The target was a GIY-YIG domain-containing protein from Alphaproteobacteria.

Target sequence: MPIIGNKLAFTRKNIDNAPDEPGVYALYVGGHLIYYGQSKTSIRRDLRDHLAGGMGECTAIATIYDRELALKPPTRQRDLLDEYKRAYGVLPHCNAEALNK

Starting minibinder: QLHLELERRSRSERRRFARKIWKIYQRLAKEERRVIEEMEENGEDDQEEFERLMEEFDRMFLRKLRRLQ

Computed backbone of the complex, before any changes:
Amino acid sequence: MPIIGNKLAFTRKNIDNAPDEPGVYALYVGGHLIYYGQSKTSIRRDLRDHLAGGMGECTAIATIYDRELALKPPTRQRDLLDEYKRAYGVLPHCNAEALNK
Amino acid sequence: QLHLELERRSRSERRRFARKIWKIYQRLAKEERRVIEEMEENGEDDQEEFERLMEEFDRMFLRKLRRLQ
Repeated sequence: MPIIGNKLAFTRKNIDNAPDEPGVYALYVGGHLIYYGQSKTSIRRDLRDHLAGGMGECTAIATIYDRELALKPPTRQRDLLDEYKRAYGVLPHCNAEALNK
Repeated sequence: QLHLELERRSRSERRRFARKIWKIYQRLAKEERRVIEEMEENGEDDQEEFERLMEEFDRMFLRKLRRLQ
């Protein structure tokens, strides 16, 4: 159950075209997932905050993202994290860092 | 491949390896951002071109990982 959608360069230009809607998103460096996030209100606002470093320095290094509209963003994020942990035995690096802070 | 490597190591070795991998990600991110910025400056916003760049990013990671091992 991966995120549905094309991966995009994590840039201001692309983020400004991201949905101003509830959903989930994934952040990557290259092909490597570092964070799953969710927004109950706006994917665009969350992505802008990450790019600016407003949600911490861990996710600010992302270079690639994708995103998906979701009716229940916290539930969808949990499912994504559970699937990742089942496959790899750990949470994505920046999700794990957020828990330890 | 990465997870198999972690499973073969003790707890302290796993932490050291994970820190080295994160340092690779940090260096890789700087290189990738430079390439992406050049792509945007040149007006190369074609999804197909970006997908080729993502393949190059994967090769860059593998080269750095091999030097670690």

All structures and binding effects described here were computed, and none was measured.

Step 1 was H3R, in the binder's first helix, where H3 lay against target Y88 and hydrogen-bonded to its backbone. Predicted binding was essentially unchanged, and the starting design remained the parent sequence. R3 made no lasting contact, which suggests that the Y88 interaction contributed little.

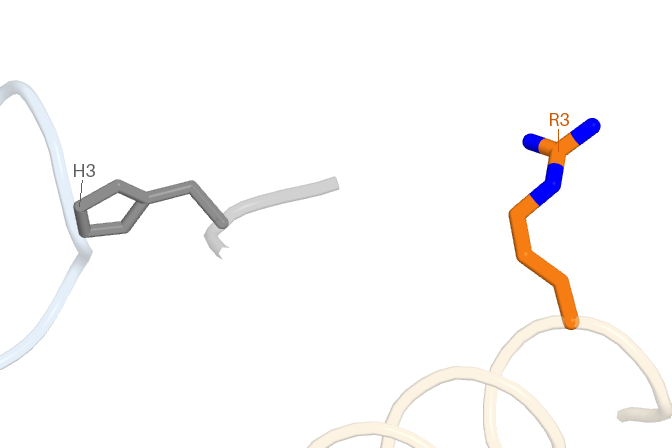
H3R with the old binder laid onto the new pose (old side chain gray, new orange); target residues, blue in the close-ups, are too distant to appear here. Each close-up shows one of several predicted models, with close polar atoms joined by dashes; the description keeps to bonds found in a majority of the models.

Step 2, Y25T/E32K/E40Q, changed helix 2. Y25 had touched target H32 and I34, while E40 hydrogen-bonded to target T11. E32 had rested on target V29 and T63, with hydrogen bonds to T63 and the G30 backbone. The variant was predicted to bind far more weakly and was dropped. It could not be placed reliably on the target, so no contacts were available to explain the loss.

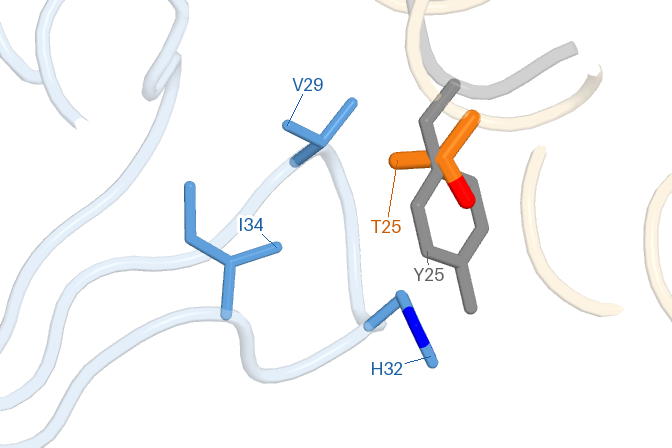
Y25T with target V29, H32 and I34.

Step 3 tried H3F/Y25F/L28Y, at residues that had contacted target Y88, the H32 and I34 pair, and V29, respectively. Predicted binding was greatly reduced, so the parent sequence stayed. F3 touched target Y88 and V90, F25 covered target V29, H32 and I34, and Y28 found no stable partner. Losing the hydroxyl at 25 or adding bulk at 28 may have mattered, but the effects could not be separated.

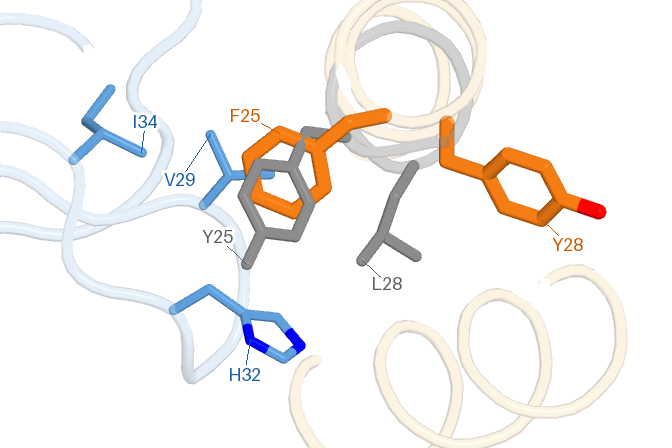
Y25F and L28Y with target V29, H32 and I34.

Step 4 was H3F/W22Q/F57H. Besides H3 at target Y88, it replaced W22, which spanned target I34, C58, I61, H93 and C94, and F57 in helix 3, which met target G30 and I64. The combination was expected to hurt badly and was discarded. Q22 retained only target C58 and a hydrogen bond to H93, H57 reached only target G30, and F3 had no consistent contact. Glutamine probably could not cover this largely nonpolar patch as the broad indole ring had, though the other mutations may have contributed.

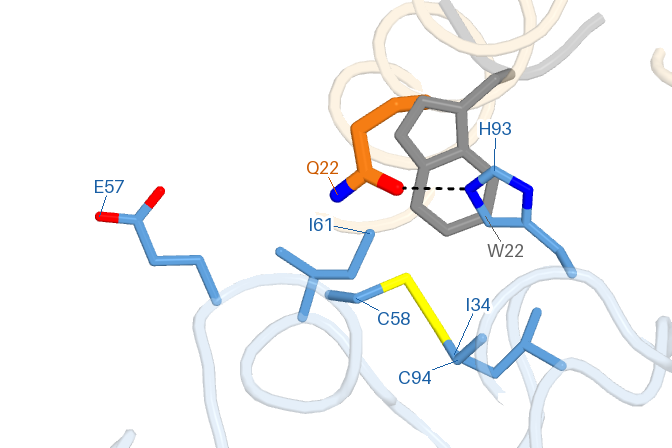
W22Q with target I34, E57, C58, I61, H93 and C94.

In step 5, I36E/M39E/F61N, the original I36 sat on target A9 and T63, M39 grazed A9, and F61 leaned on target H32. The set was predicted to be very harmful and was not kept. No dependable binding pose emerged, plausibly because charged and polar groups are costly to bury where hydrophobic ones had been.

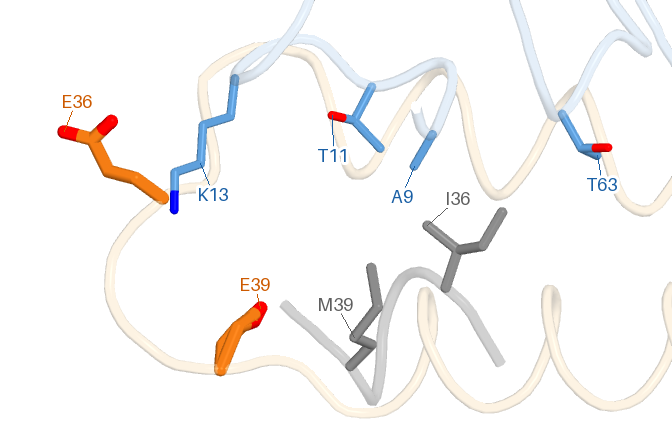
I36E and M39E laid onto the earlier pose, with target A9, T11, K13 and T63.

Step 6, W22T/A29W/F57V, altered the tryptophan on the patch around target C58, the alanine against target V29 and I61, and the phenylalanine by target G30 and I64. Much weaker binding was predicted, leaving the parent sequence in place. The pose was uncertain. Shrinking two aromatics could have left gaps, while a tryptophan at 29 could have crowded the interface.

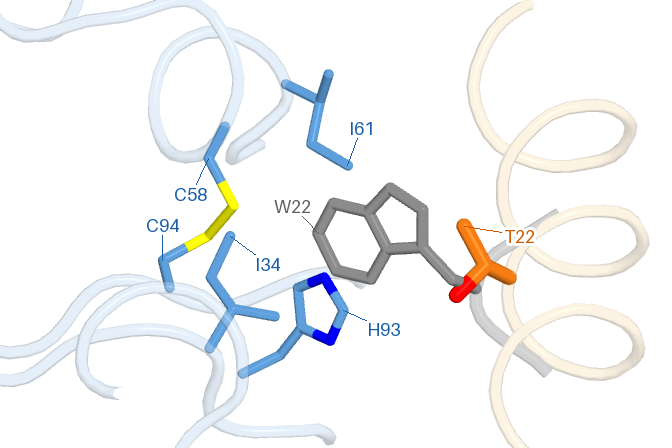
W22T laid onto the earlier pose, with target I34, C58, I61, H93 and C94.

Step 7 made F57I alone, removing the ring that touched target G30 and I64. Predicted binding was reduced, and F57 stayed. I57 did not hold on to the target, and binder E32 and M54 lost touch with target V29 and K7, respectively. The shorter, beta-branched side chain probably lacked the reach of phenylalanine.

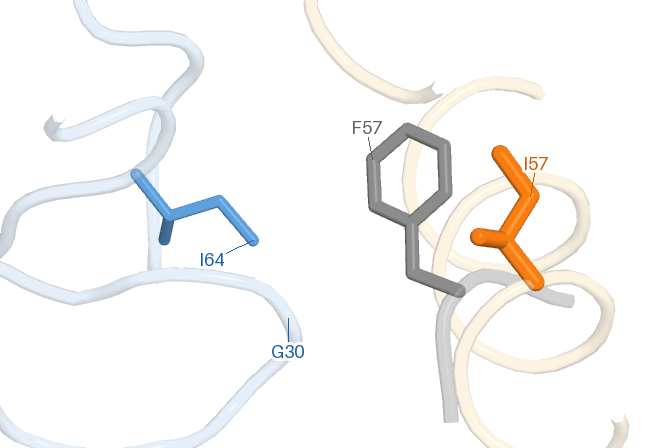
F57I with target G30 and I64.

Step 8 combined H3R/A18R/Y25R. H3 had contacted target Y88, A18 had no regular partner, and Y25 lay on target H32 and I34. This variant was predicted to bind more tightly and became the parent sequence. R25 both touched and hydrogen-bonded to target H32, while R3 and R18 made no lasting contacts and binder L28 left target V29. The new hydrogen bond was the likeliest explanation, since H3R alone had been neutral, but this step could not exclude a role for A18R.

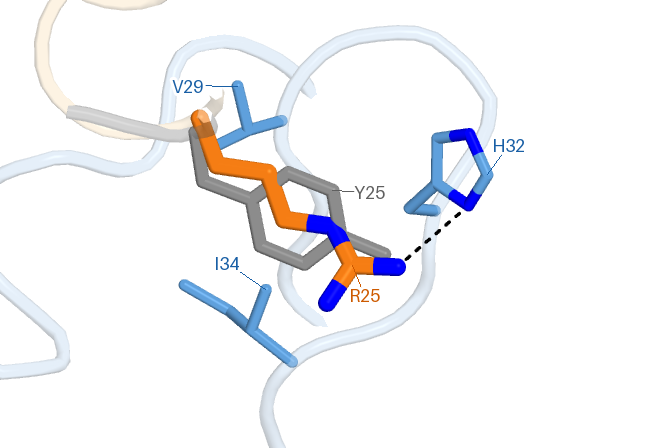
Y25R with target V29, H32 and I34.

Step 9 was R25P/F57L/F61V. In the new parent sequence, R25 and F61 both met target H32, and F57 touched target G30. Predicted binding fell sharply, and the mutations were dropped. The complex had no reliable arrangement. Proline cannot supply arginine's hydrogen bond and may have distorted helix 2, on top of the loss of two aromatic rings.

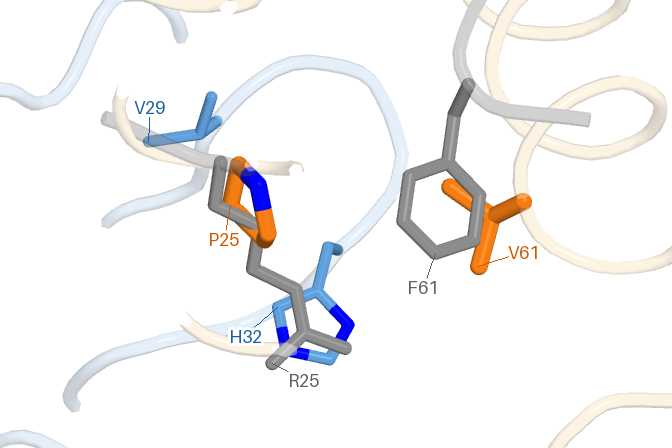
R25P and F61V with target V29 and H32.

Step 10 introduced D45E/F50L/D58M. Loop residue D45 had formed a salt bridge with target K13. In helix 3, F50 had covered target K7, L8, A9 and I64, and D58 had hydrogen-bonded to the backbone of target G31. The trio was expected to hurt greatly and was set aside. No pose could be assigned with confidence, so the loss of the D58 hydrogen bond was only one possible cause.

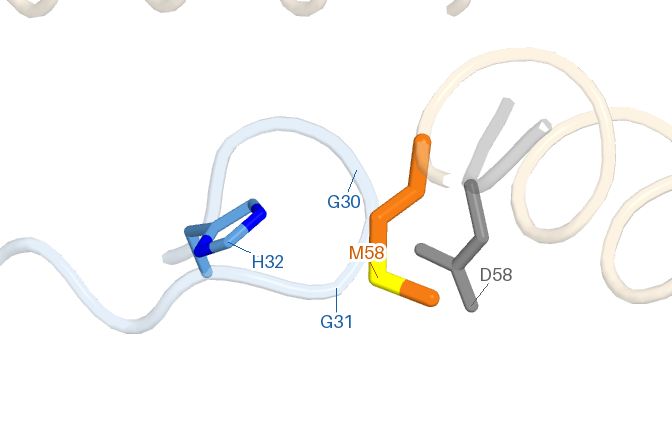
D58M laid onto the earlier pose, with target G30, G31 and H32.

Step 11, E32L/F50M/M54K, replaced the glutamate bonded to target G30 and T63, the ring over target K7, L8, A9 and I64, and a methionine against target K7 and I64. The variant was predicted to bind much more weakly and was rejected. L32 touched target T63 without hydrogen bonds, M50 kept only target A9, and K54 lay by target G30 and I64. Binder R25 and E40 also lost their hydrogen bonds, so a wider loss of polar pairing may have been responsible.

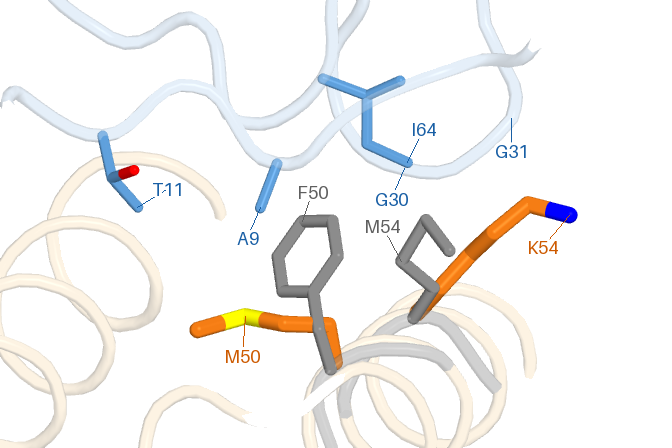
F50M and M54K, with the old binder laid onto the new pose, beside target A9, T11, G30, G31 and I64.

Step 12 made only F50I, at that same ring over target K7, L8, A9 and I64. Predicted binding was improved, and the mutation joined the parent sequence. I50 touched just target K7 and A9, while binder M54 gained target G30 and G31, and binder E40 gained target K13. Some contacts disappeared, including the D45 salt bridge. Isoleucine may have let helix 3 settle differently, although the contacts did not clearly explain the gain. Leucine and methionine had been tried here only alongside other mutations, so they offered no clean comparison.

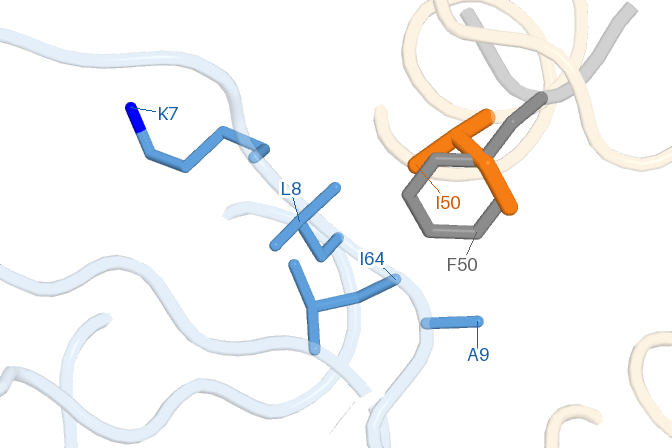
F50I with target K7, L8, A9 and I64.

Step 13, R25Y, put tyrosine back in place of the arginine hydrogen-bonded to target H32. The reversal was predicted to be very harmful, so R25 was retained. Y25 rested on target V29 and H32 but made no hydrogen bond. This isolated position 25 and supported the idea that arginine's polar contact had driven the gain in step 8.

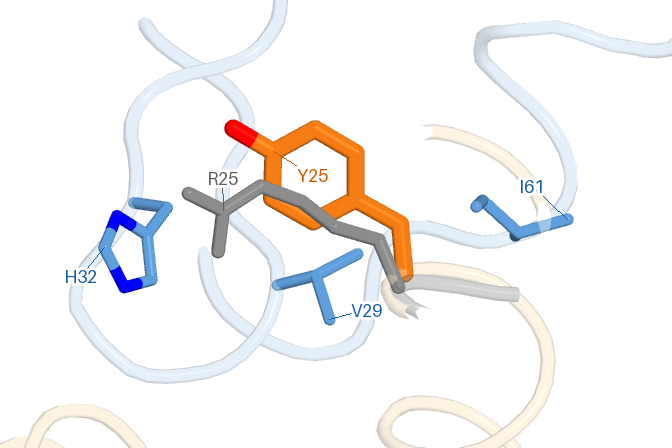
R25Y with target V29, H32 and I61.

Step 14 was E32K, at the carboxylate that hydrogen-bonded to target T63 and the G30 backbone. Predicted binding was greatly reduced, and the glutamate stayed. As in step 2, which included this mutation, there was no trustworthy pose. Lysine's ammonium group cannot accept hydrogen bonds, which probably made it a poor partner for this site.

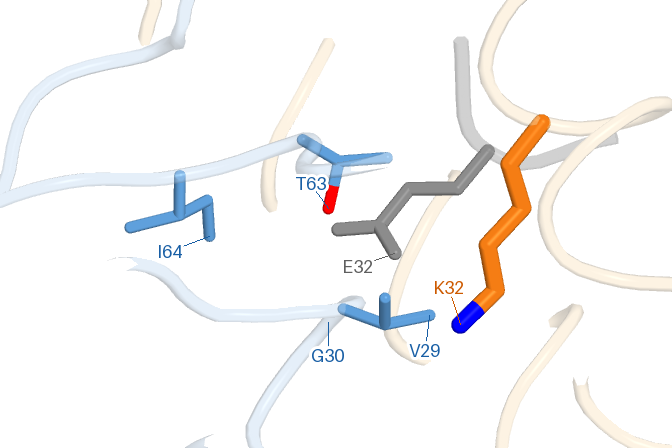
E32K with target V29, G30, T63 and I64.

In step 15, D58S shortened a residue that lay against target G31 and hydrogen-bonded to its backbone. The mutation was expected to hurt and was not carried forward. S58 formed a hydrogen bond to target H32 and a main-chain one to target G30. These apparently did not make up for the aspartate's interaction, perhaps because a charged acceptor suited that loop better.

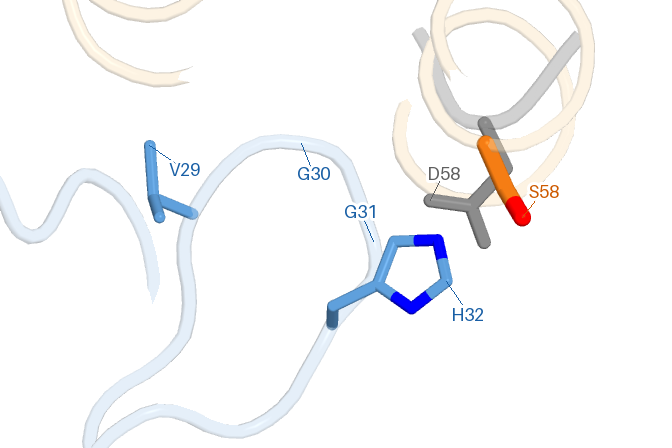
D58S with target V29, G30, G31 and H32.

Step 16 tried A29R/F57M/Q69N. A29 had sat against target V29 and I61, F57 by now only brushed target G30, and terminal Q69 had no settled contact. Far weaker binding was predicted, and the parent sequence stood. R29 kept alanine's partners, reached target T63 and bonded to the I61 backbone. M57 touched target G30, and N69 stayed free. However, binder R33 lost its bond to the target A60 backbone, and E40 lost its packing against target T11 and K13. Bulk at 29 may have displaced helix 2, which would also fit step 6, but neither step isolated it.

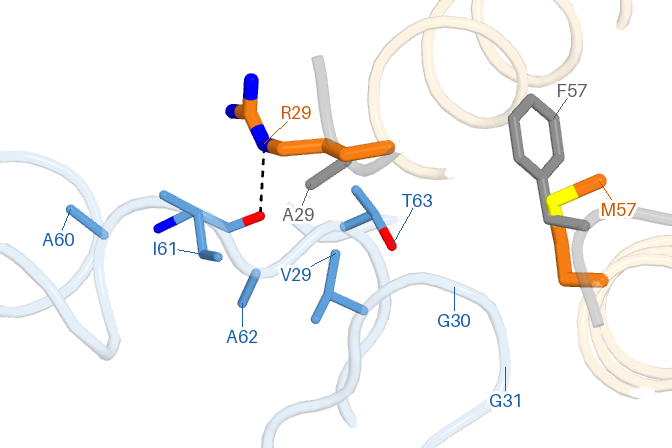
A29R and F57M with target V29, G30, G31 and A60 through T63.

Step 17, E32D, trimmed one methylene from the side chain bonded to target G30 and T63. The variant was predicted to bind more weakly and was dropped. D32 still touched target T63 but made neither hydrogen bond, suggesting that reach mattered as well as charge.

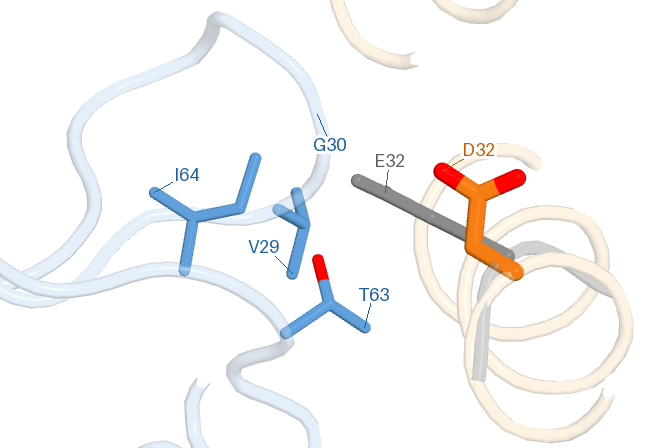
E32D with target V29, G30, T63 and I64.

The best design overall carried H3R/A18R/Y25R/F50I. It was predicted to bind more tightly than the start, with a confidently modelled interface.

Final sequence: QLRLELERRSRSERRRFRRKIWKIRQRLAKEERRVIEEMEENGEDDQEEIERLMEEFDRMFLRKLRRLQ

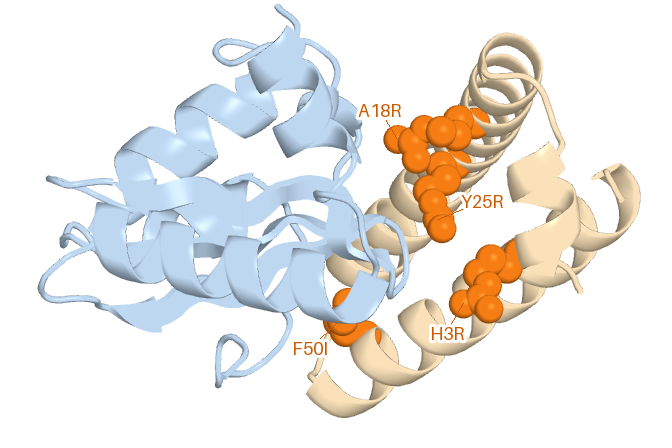
The final complex, with the target pale blue, the binder pale orange and side chains that differ from the start as orange spheres.

For this target, the predictions favored an interface carried by binder helices 2 and 3. The clearest preferences were polar: arginine at 25 for target H32, glutamate at 32 for target G30 and T63, and aspartate at 58 for the target G31 backbone. Single mutations also favored isoleucine over phenylalanine at 50, beside target K7 and A9, and phenylalanine over isoleucine at 57, although F57 made little contact by the end.

With less direct support, they favored a broad aromatic at 22 on the patch around target C58 and H93, a small residue at 29, and hydrophobic side chains at 36 and 54. Binder R33 added hydrogen bonds to the target A60 and I61 backbone, and E40 bonded to target T11, whereas contact with target Y88 appeared dispensable. The predictions argued against shortening or reversing the charge of E32, returning to tyrosine at 25 or using serine at 58, and more tentatively against bulk at 29, proline within helix 2 and polar replacements for the hydrophobic contacts.